The target is a four-helix bundle copper-binding protein from Priestia, with this sequence: MTKQECLKALRQCLAACNTCYTECLKEKDINHMRECIKTDRQCAMIVSLTMKTIELEGSFVKETCELCAMVCDQCAKECEKHDPPHCKECAQACKVCAAACRELVA

The starting binder is a nanobody (VHH) of 118 residues: QVQLQESGGGLVQAGGSLRLSCAASAAGLEIGRMGWYRQAPGKERAAAAAAYINGITYAADSVKGRFTISRDNAKNTVYLQMNSLKPEDTAVYYCAASLLVYPPRKYWGQGTQVTVSS

The predicted pose of the binder on its target:
Amino acid sequence: MTKQECLKALRQCLAACNTCYTECLKEKDINHMRECIKTDRQCAMIVSLTMKTIELEGSFVKETCELCAMVCDQCAKECEKHDPPHCKECAQACKVCAAACRELVA
Amino acid sequence: QVQLQESGGGLVQAGGSLRLSCAASAAGLEIGRMGWYRQAPGKERAAAAAAYINGITYAADSVKGRFTISRDNAKNTVYLQMNSLKPEDTAVYYCAASLLVYPPRKYWGQGTQVTVSS
């Protein structure tokens, strides 16, 4: 796994989480989507931090990638519970991102 | 378990094209990343191109614009179209597949020789 390859996975995951967040807010029954909305937001924040840490070649790349993988797994598990396409797409992007982050720092 | 079947290597003159293919047998398993690594004589094996289940693609800078990777998720098959081949592209090309599982598992093909003559 190269740095550039992992960054592509992170960018797609960020976009998917932000899209899922935004589309979930449009649902008629937001109460059903509350946990999904929260995990999308948390995941987007950690994915963004991880991208920046990798790009800067900063300290704690390994720890940041490990945290990102855990948060992406959590987000994928929550999004899989829901039927809308944006939730399914987000779950898949988060699974890909978690695998990429783990392989980068393995 | 995942088994990979590669095809399409061979000898070609500089400027020519080859198309590699790799089919994965992965009953019930999600393959998150499929792609091609290459190993030139005396060099480390390095990623050339990869395709992800969600449509992301990657190509190393040395092959960008010349190699195009595509993936058929229904067939668990990845294709590498190699155009404008150079002698520097001479290597053994290995198909690789990574599962969407933790801990991550990577599987390798046997490799196919690509030789580009001047």
């Amino acid at each position: 796994m190269t740095k550039q390859e992992c960054l592509k996975a992170l960018r797609q995951c960020l976009a998917a989480c932000n899209t899922c967040y935004t589309e979930c807010l449009k649902e008629k029954d937001i109460n059903h989507m509350r946990e999904c909305i929260k995990t999308d937001r948390q995941c987007a924040m950690i994915v963004s931090l991880t991208m920046k840490t990798i790009e800067l070649e900063g300290s704690f790349v390994k720890e940041t990638c490990e945290l990102c993988a855990m948060v992406c797994d959590q987000c994928a598990k929550e999004c899989e519970k829901h039927d809308p396409p944006h939730c399914k797409e987000c779950a898949q992007a988060c699974k890909v991102c978690a695998a990429a982050c783990r392989e980068l720092v393995a | 378990q995942v088994q990979l079947q590669e095809s399409g290597g061979g000898l070609v003159q500089a400027g020519g094209s080859l198309r590699l293919s790799c089919a994965a047998s992965a009953a019930g398993l999600e393959i998150g990343r499929m792609g091609w690594y290459r190993q030139a004589p005396g060099k480390e094996r390095a990623a050339a191109a990869a395709a992800y289940i969600n449509g992301i693609t990657y190509a190393a800078d040395s092959v960008k614009g010349r190699f195009t990777i595509s993936r058929d998720n229904a067939k668990n098959t990845v294709y590498l179209q190699m155009n404008s081949l150079k002698p520097e592209d001479t290597a053994v090309y290995y198909c690789a597949a990574s599962l969407l599982v933790y801990p991550p598992r990577k599987y390798w093909g046997q490799g196919t020789q690509v030789t580009v003559s001047s």

The site joins two helical stretches of the target. One carries Gln4, Glu5, Lys8, Ala9 and Gln12, and the other Gln92, Ala93, Lys95, Val96, Ala99, Arg102 and Glu103. Met1, Thr2 and Ala106 lie in loops at the chain ends.

Numbering runs sequentially along each chain, not by an antibody scheme, and CDR1, CDR2 and CDR3 are the nanobody's binding loops. All structures and binding effects here are computed, not measured. Each variant is built on, and compared with, the best design so far, called the current lead.

## Variant 1: Asn54→Thr + Leu100→Ile

Binder Asn54 sits in CDR2 and Leu100 in CDR3. Neither has assignable contacts, because the starting design cannot be placed reliably on the target. Given both substitutions, the variant is expected to surpass the start in binding, and it becomes the current lead.

Thr54 hydrogen-bonds to target Gln12, including through backbone, and rests against Gln12, Gln92 and Val96. Ile100 lies against target Lys95. Threonine's hydroxyl and methyl plausibly suit a patch that is part polar and part greasy, but either substitution could account for the gain.

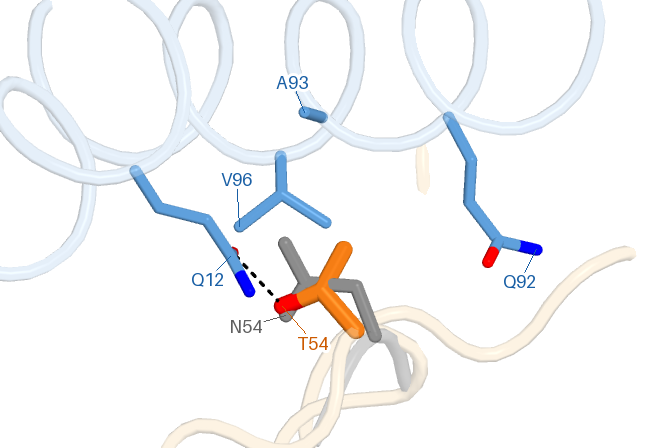
Asn54→Thr, with the old side chain in gray, the new one in orange, and target Gln12, Gln92, Ala93 and Val96 in blue. These views use one predicted model apiece and draw its polar contacts as dashes; the text goes by what most predictions agree on, which may be fewer bonds.

## Variant 2: Ile100→Tyr + Tyr102→Glu

In CDR3, Ile100 touches target Lys95, and Tyr102 leans on target Arg102. Checked computationally, the pair looks like a large downgrade.

No dependable binding arrangement emerges. Glutamate might seem a natural partner for arginine, but charge may not replace a ring's broad contact. Alternatively, tyrosine may be too bulky at position 100.

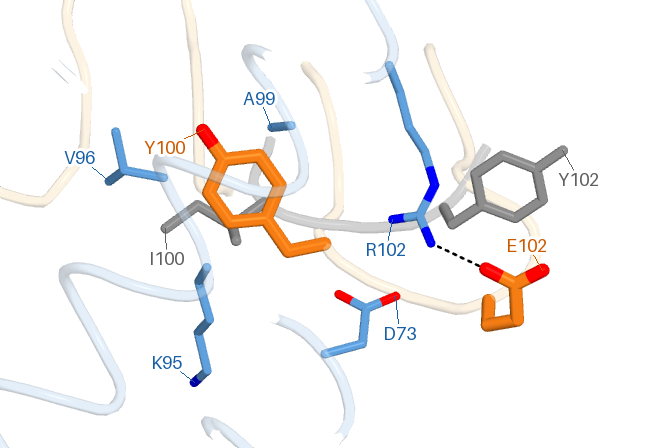
Ile100→Tyr + Tyr102→Glu near target Lys95, Val96, Ala99 and Arg102.

## Variant 3: Tyr52→Asn

Tyr52 in CDR2 hydrogen-bonds to target Glu5 and lies against Glu5 and Val96. The asparagine mutant is predicted to bind far less avidly than the current lead.

Its position on the target becomes uncertain. Asparagine can still form hydrogen bonds, but it probably cannot fill the space the ring occupies between the helices.

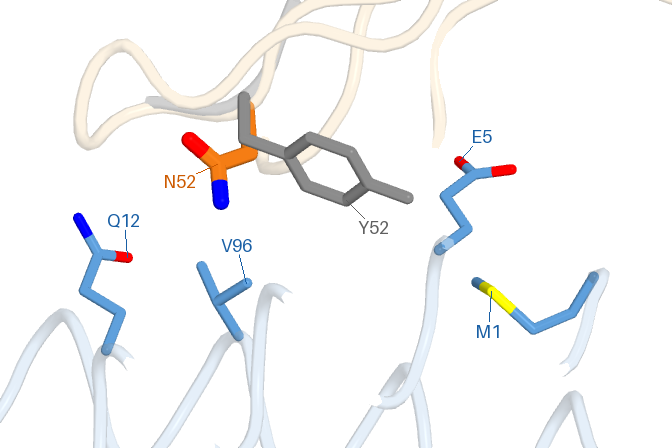
Tyr52→Asn, overlaid on the lead's pose, with target Met1, Glu5, Gln12 and Val96.

## Variant 4: Arg33→Tyr

Arg33 in CDR1 forms a salt bridge with target Glu5. The tyrosine variant loses much of its predicted affinity.

No trustworthy complex remains to inspect. The likely cause is that a neutral ring cannot supply the positive charge that complements Glu5.

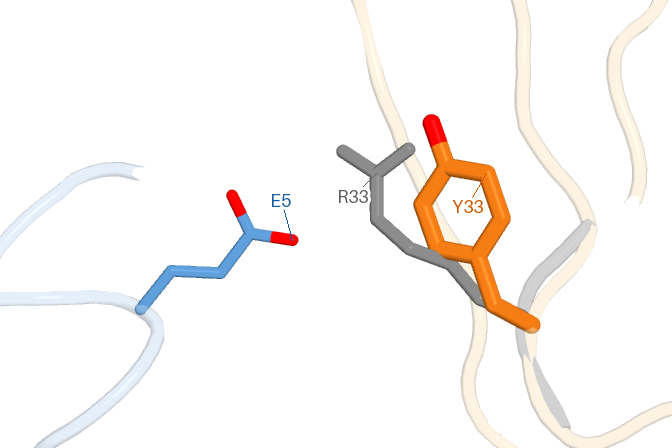
Arg33→Tyr, overlaid on the lead's pose, beside target Glu5.

## Variant 5: Thr54→Ser + Tyr58→Met

In CDR2, Thr54 bonds to target Gln12 and touches Gln92 and Val96, while Tyr58 rests against target Glu5. The computed verdict on this pair is sharply reduced binding.

The variant finds no clear placement. Serine keeps threonine's hydroxyl but drops its methyl, and methionine replaces a flat ring with a flexible chain. Either could loosen the packing.

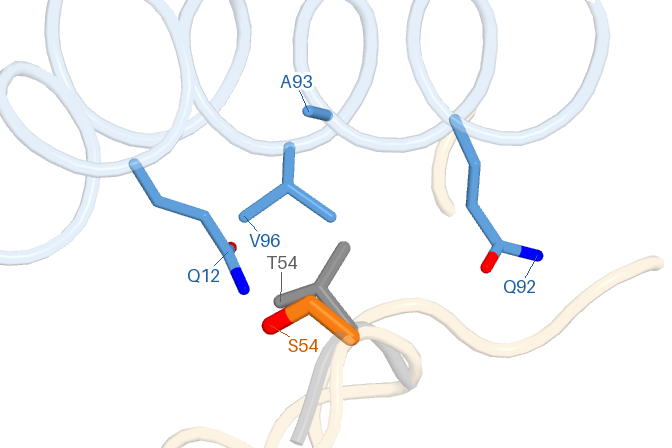
Thr54→Ser, overlaid on the lead's pose, with target Gln12, Gln92, Ala93 and Val96.

## Variant 6: Ile56→Asp

Ile56 in CDR2 nestles against target Lys8, Ala9 and Gln12. After the change to aspartate, the binder is expected to hold on much more loosely.

Its docking is no longer reliable. Although Lys8 offers an opposite charge, this spot probably favors nonpolar contact with alanine and the carbon stems of its neighbors. Burying a carboxylate there would mean stripping away tightly held water.

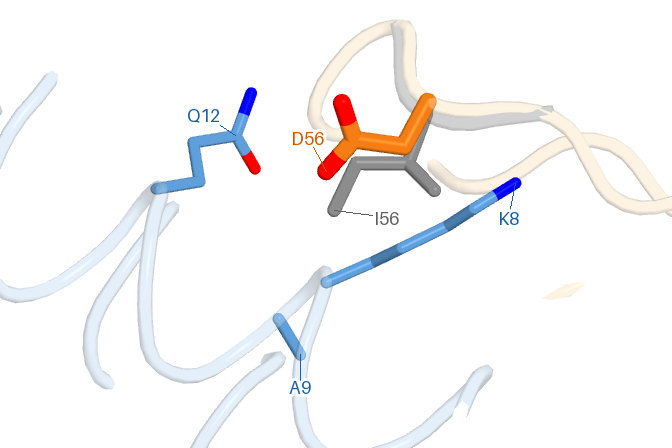
Ile56→Asp, overlaid on the lead's pose, with target Lys8, Ala9 and Gln12.

## Variant 7: Glu30→Tyr + Arg33→Lys

Both CDR1 residues make salt bridges, Glu30 with target Lys95 and Arg33 with target Glu5. Given these substitutions, the variant is expected to fall far short of the current lead.

New contacts cannot be assigned. Tyrosine removes a charge, while lysine keeps one but lacks arginine's reach and forked bonding group. Either loss might be responsible.

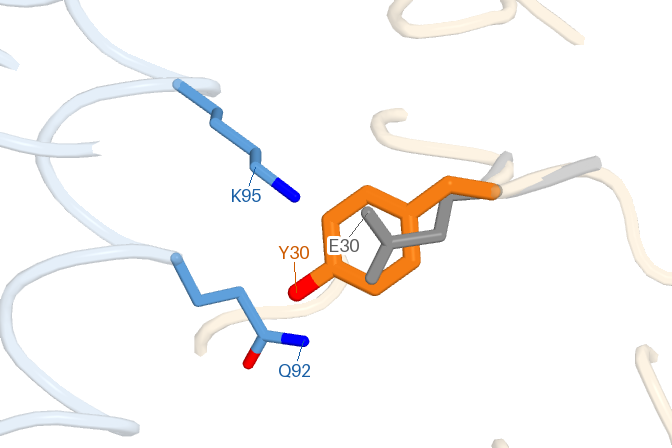
Glu30→Tyr, overlaid on the lead's pose, near target Gln92 and Lys95.

## Variant 8: Ile53→Ser

Ile53 in CDR2 sits against target Gln92. In the prediction, serine here looks like a major downgrade.

The binder has no convincing position on the target. So modest a contact hardly explains so large a drop; isoleucine may also help shape the loop.

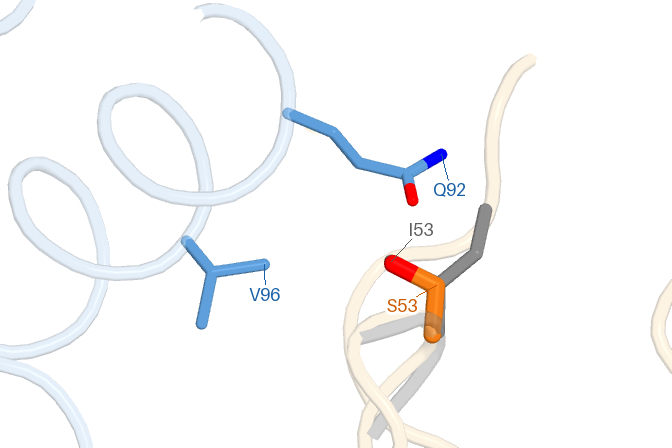
Ile53→Ser, overlaid on the lead's pose, near target Gln92 and Val96.

## Variant 9: Thr54→Met

This substitution changes only binder Thr54, which bonds to target Gln12 and fits against Gln92 and Val96. By computation, the mutant should bind far less avidly than the current lead.

The complex becomes ill-defined. Methionine is longer and has no hydroxyl, which suggests that this position needs compactness, hydrogen bonding or both.

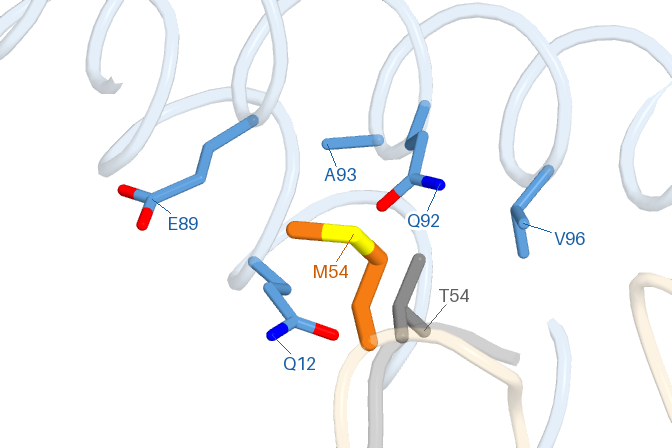
Thr54→Met among target Gln12, Glu89, Gln92, Ala93 and Val96.

## Variant 10: Tyr52→Gln

Glutamine replaces the binder ring that spans target Glu5 and Val96 and hydrogen-bonds to Glu5. The variant suffers a large loss of predicted affinity.

It cannot be positioned with confidence. Glutamine reaches farther than asparagine yet also fails, strengthening the inference that a polar amide cannot stand in for the ring.

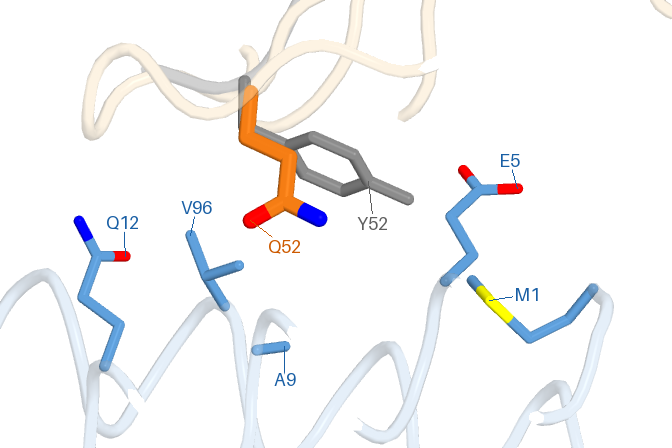
Tyr52→Gln, overlaid on the lead's pose, with target Met1, Glu5, Ala9, Gln12 and Val96.

## Variant 11: Ile53→Leu + Ile56→Val

Binder Ile53 touches target Gln92, and Ile56 covers target Lys8, Ala9 and Gln12. The modelled verdict on the pair is greatly reduced binding.

No reliable fit is found, although both residues remain hydrophobic. Leucine moves a branch and valine removes a carbon, so exact shape seems to matter in at least one of these positions.

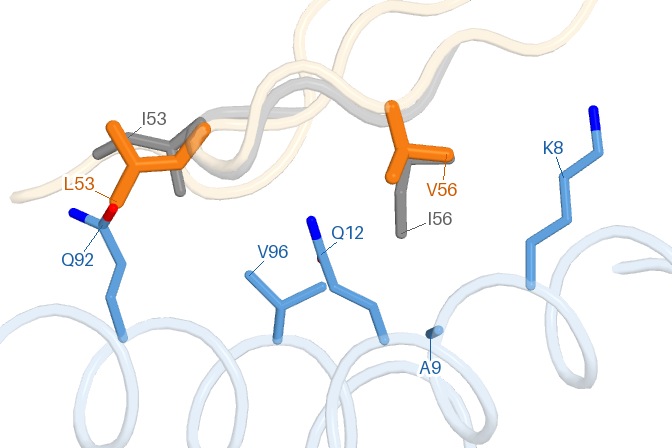
Ile53→Leu + Ile56→Val, overlaid on the lead's pose, with target Lys8, Ala9, Gln12, Gln92 and Val96.

## Variant 12: Glu30→Ser + Thr54→Asn

Binder Glu30 pairs with target Lys95, and Thr54 engages target Gln12, Gln92 and Val96. After both substitutions, the binder is predicted to attach much more loosely.

Like the starting design, which also has Asn54, it lacks a well-defined placement. That fits a preference for threonine, though the lost Glu30 charge could contribute too.

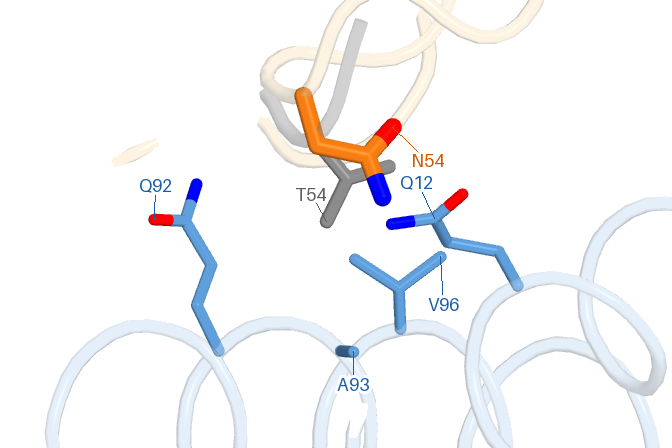
Thr54→Asn with target Gln12, Gln92, Ala93 and Val96.

## Variant 13: Tyr52→Ser + Thr57→Ile

In CDR2, Tyr52 contacts target Glu5 and Val96, while Thr57 makes a backbone hydrogen bond with target Lys8. Given this pair, binding is expected to fall far below that of the current lead.

The interface is too uncertain to read. Losing the ring could suffice, judging by the earlier substitutions at position 52, so the effect of Ile57 remains unknown.

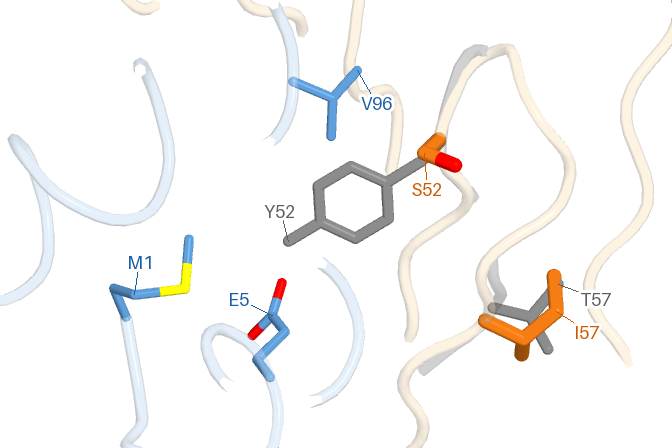
Tyr52→Ser + Thr57→Ile, overlaid on the lead's pose, with target Met1, Glu5 and Val96.

## Variant 14: Tyr52→Phe

Binder Tyr52 hydrogen-bonds to target Glu5 and presses against Glu5 and Val96; phenylalanine is the same ring without the hydroxyl. Checked computationally, it looks like a large upgrade, and this variant becomes the current lead.

Phe52 gives up the hydrogen bond, keeps the packing and also touches target Met1. Elsewhere, binder Tyr37 bonds to the Met1 backbone, Tyr58 meets target Gln4, and Ser98 bonds to target Glu103. The ring appears to be the useful part, and removing the hydroxyl may let the whole binder settle more closely.

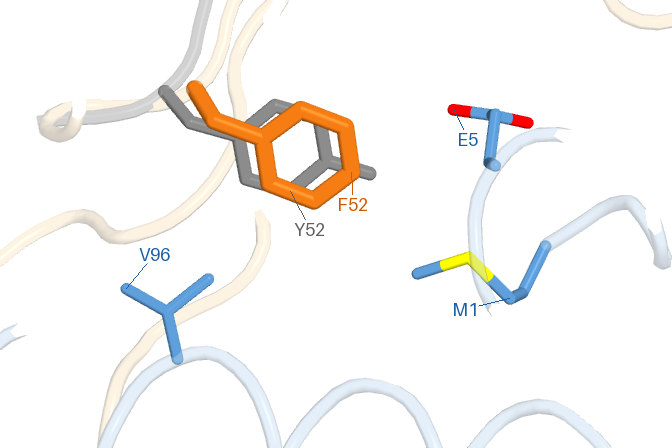
Tyr52→Phe with target Met1, Glu5 and Val96.

## Variant 15: Ala50→Ser

Ala50 in CDR2 only grazes target Glu5. The serine mutant is predicted to bind more avidly than the current lead, and takes its place.

Ser50 hydrogen-bonds to Glu5. Binder Arg33 now also lies against Glu5 and gains a salt bridge with target Glu103, while the bond from Tyr37 to target Met1 disappears. A small hydroxyl-bearing residue probably gives Glu5 a partner without crowding it.

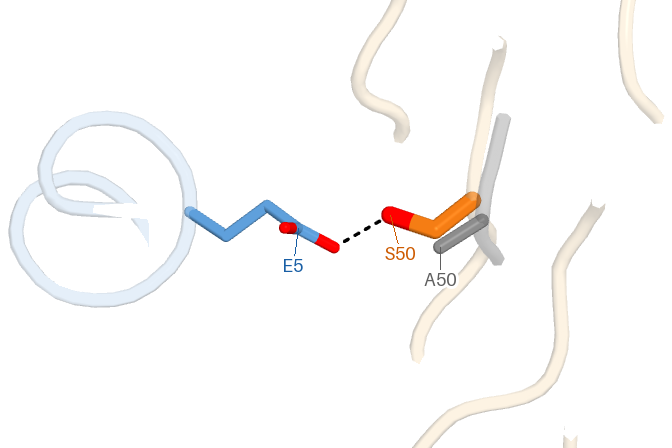
Ala50→Ser beside target Glu5.

## Variant 16: Phe52→Tyr

Binder Phe52 touches target Met1, Glu5 and Val96, and this substitution restores its hydroxyl with Ser50 now present. The variant loses a great deal of predicted affinity.

Tyr52 regains the hydrogen bond to Glu5 but no longer touches Met1. Also lost are the packing of Arg33 against target Glu5, the bond from Ser98 to target Glu103, and the contact of Pro104 with target Arg102. The hydroxyl seems to buy a local bond at the expense of the wider fit.

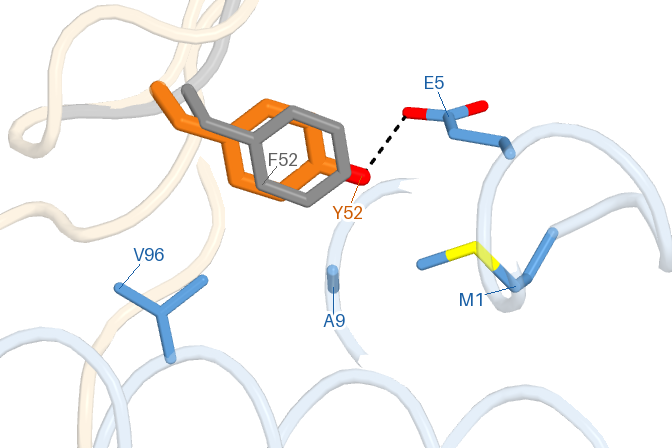
Phe52→Tyr with target Met1, Glu5, Ala9 and Val96.

## What this target wants

The best design overall is variant 15, carrying Ala50→Ser + Tyr52→Phe + Asn54→Thr + Leu100→Ile. It has a confidently modelled interface and is predicted to bind far better than the start.

Its sequence is: QVQLQESGGGLVQAGGSLRLSCAASAAGLEIGRMGWYRQAPGKERAAAASAFITGITYAADSVKGRFTISRDNAKNTVYLQMNSLKPEDTAVYYCAASLIVYPPRKYWGQGTQVTVSS

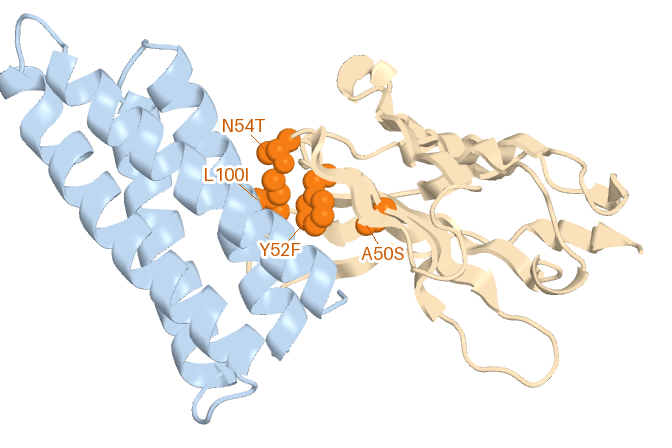
The whole final complex, with the target in pale blue, the binder in pale orange, and side chains that differ from the start as orange spheres.

The predictions favor a closely fitted CDR2 spanning both helices. They prefer phenylalanine at 52 against target Met1, Glu5 and Val96, threonine at 54 bonding to target Gln12, and isoleucine at 56 over target Lys8 and Ala9. Isoleucine is also favored at 53, perhaps for loop shape. Binder Thr57 and Tyr58 add contacts, though neither is tested alone.

Around this core, the favored partners for target Glu5 are a small hydrogen-bond donor, Ser50, and a positive charge, Arg33. Target Glu103 is met by binder Arg33, Ser98 and Lys106. In CDR3, Ile100 offers a nonpolar surface to target Lys95, as Tyr102 and Pro104 do to target Arg102. Binder Glu30 hydrogen-bonds to target Gln92 in the final model.

The predictions argue against losing the ring or adding a hydroxyl at 52, removing the charge at 33, and placing serine at 53, methionine at 54 or aspartate at 56. On this surface, a possible hydrogen bond or charge pair appears worthwhile only when it preserves the surrounding packing.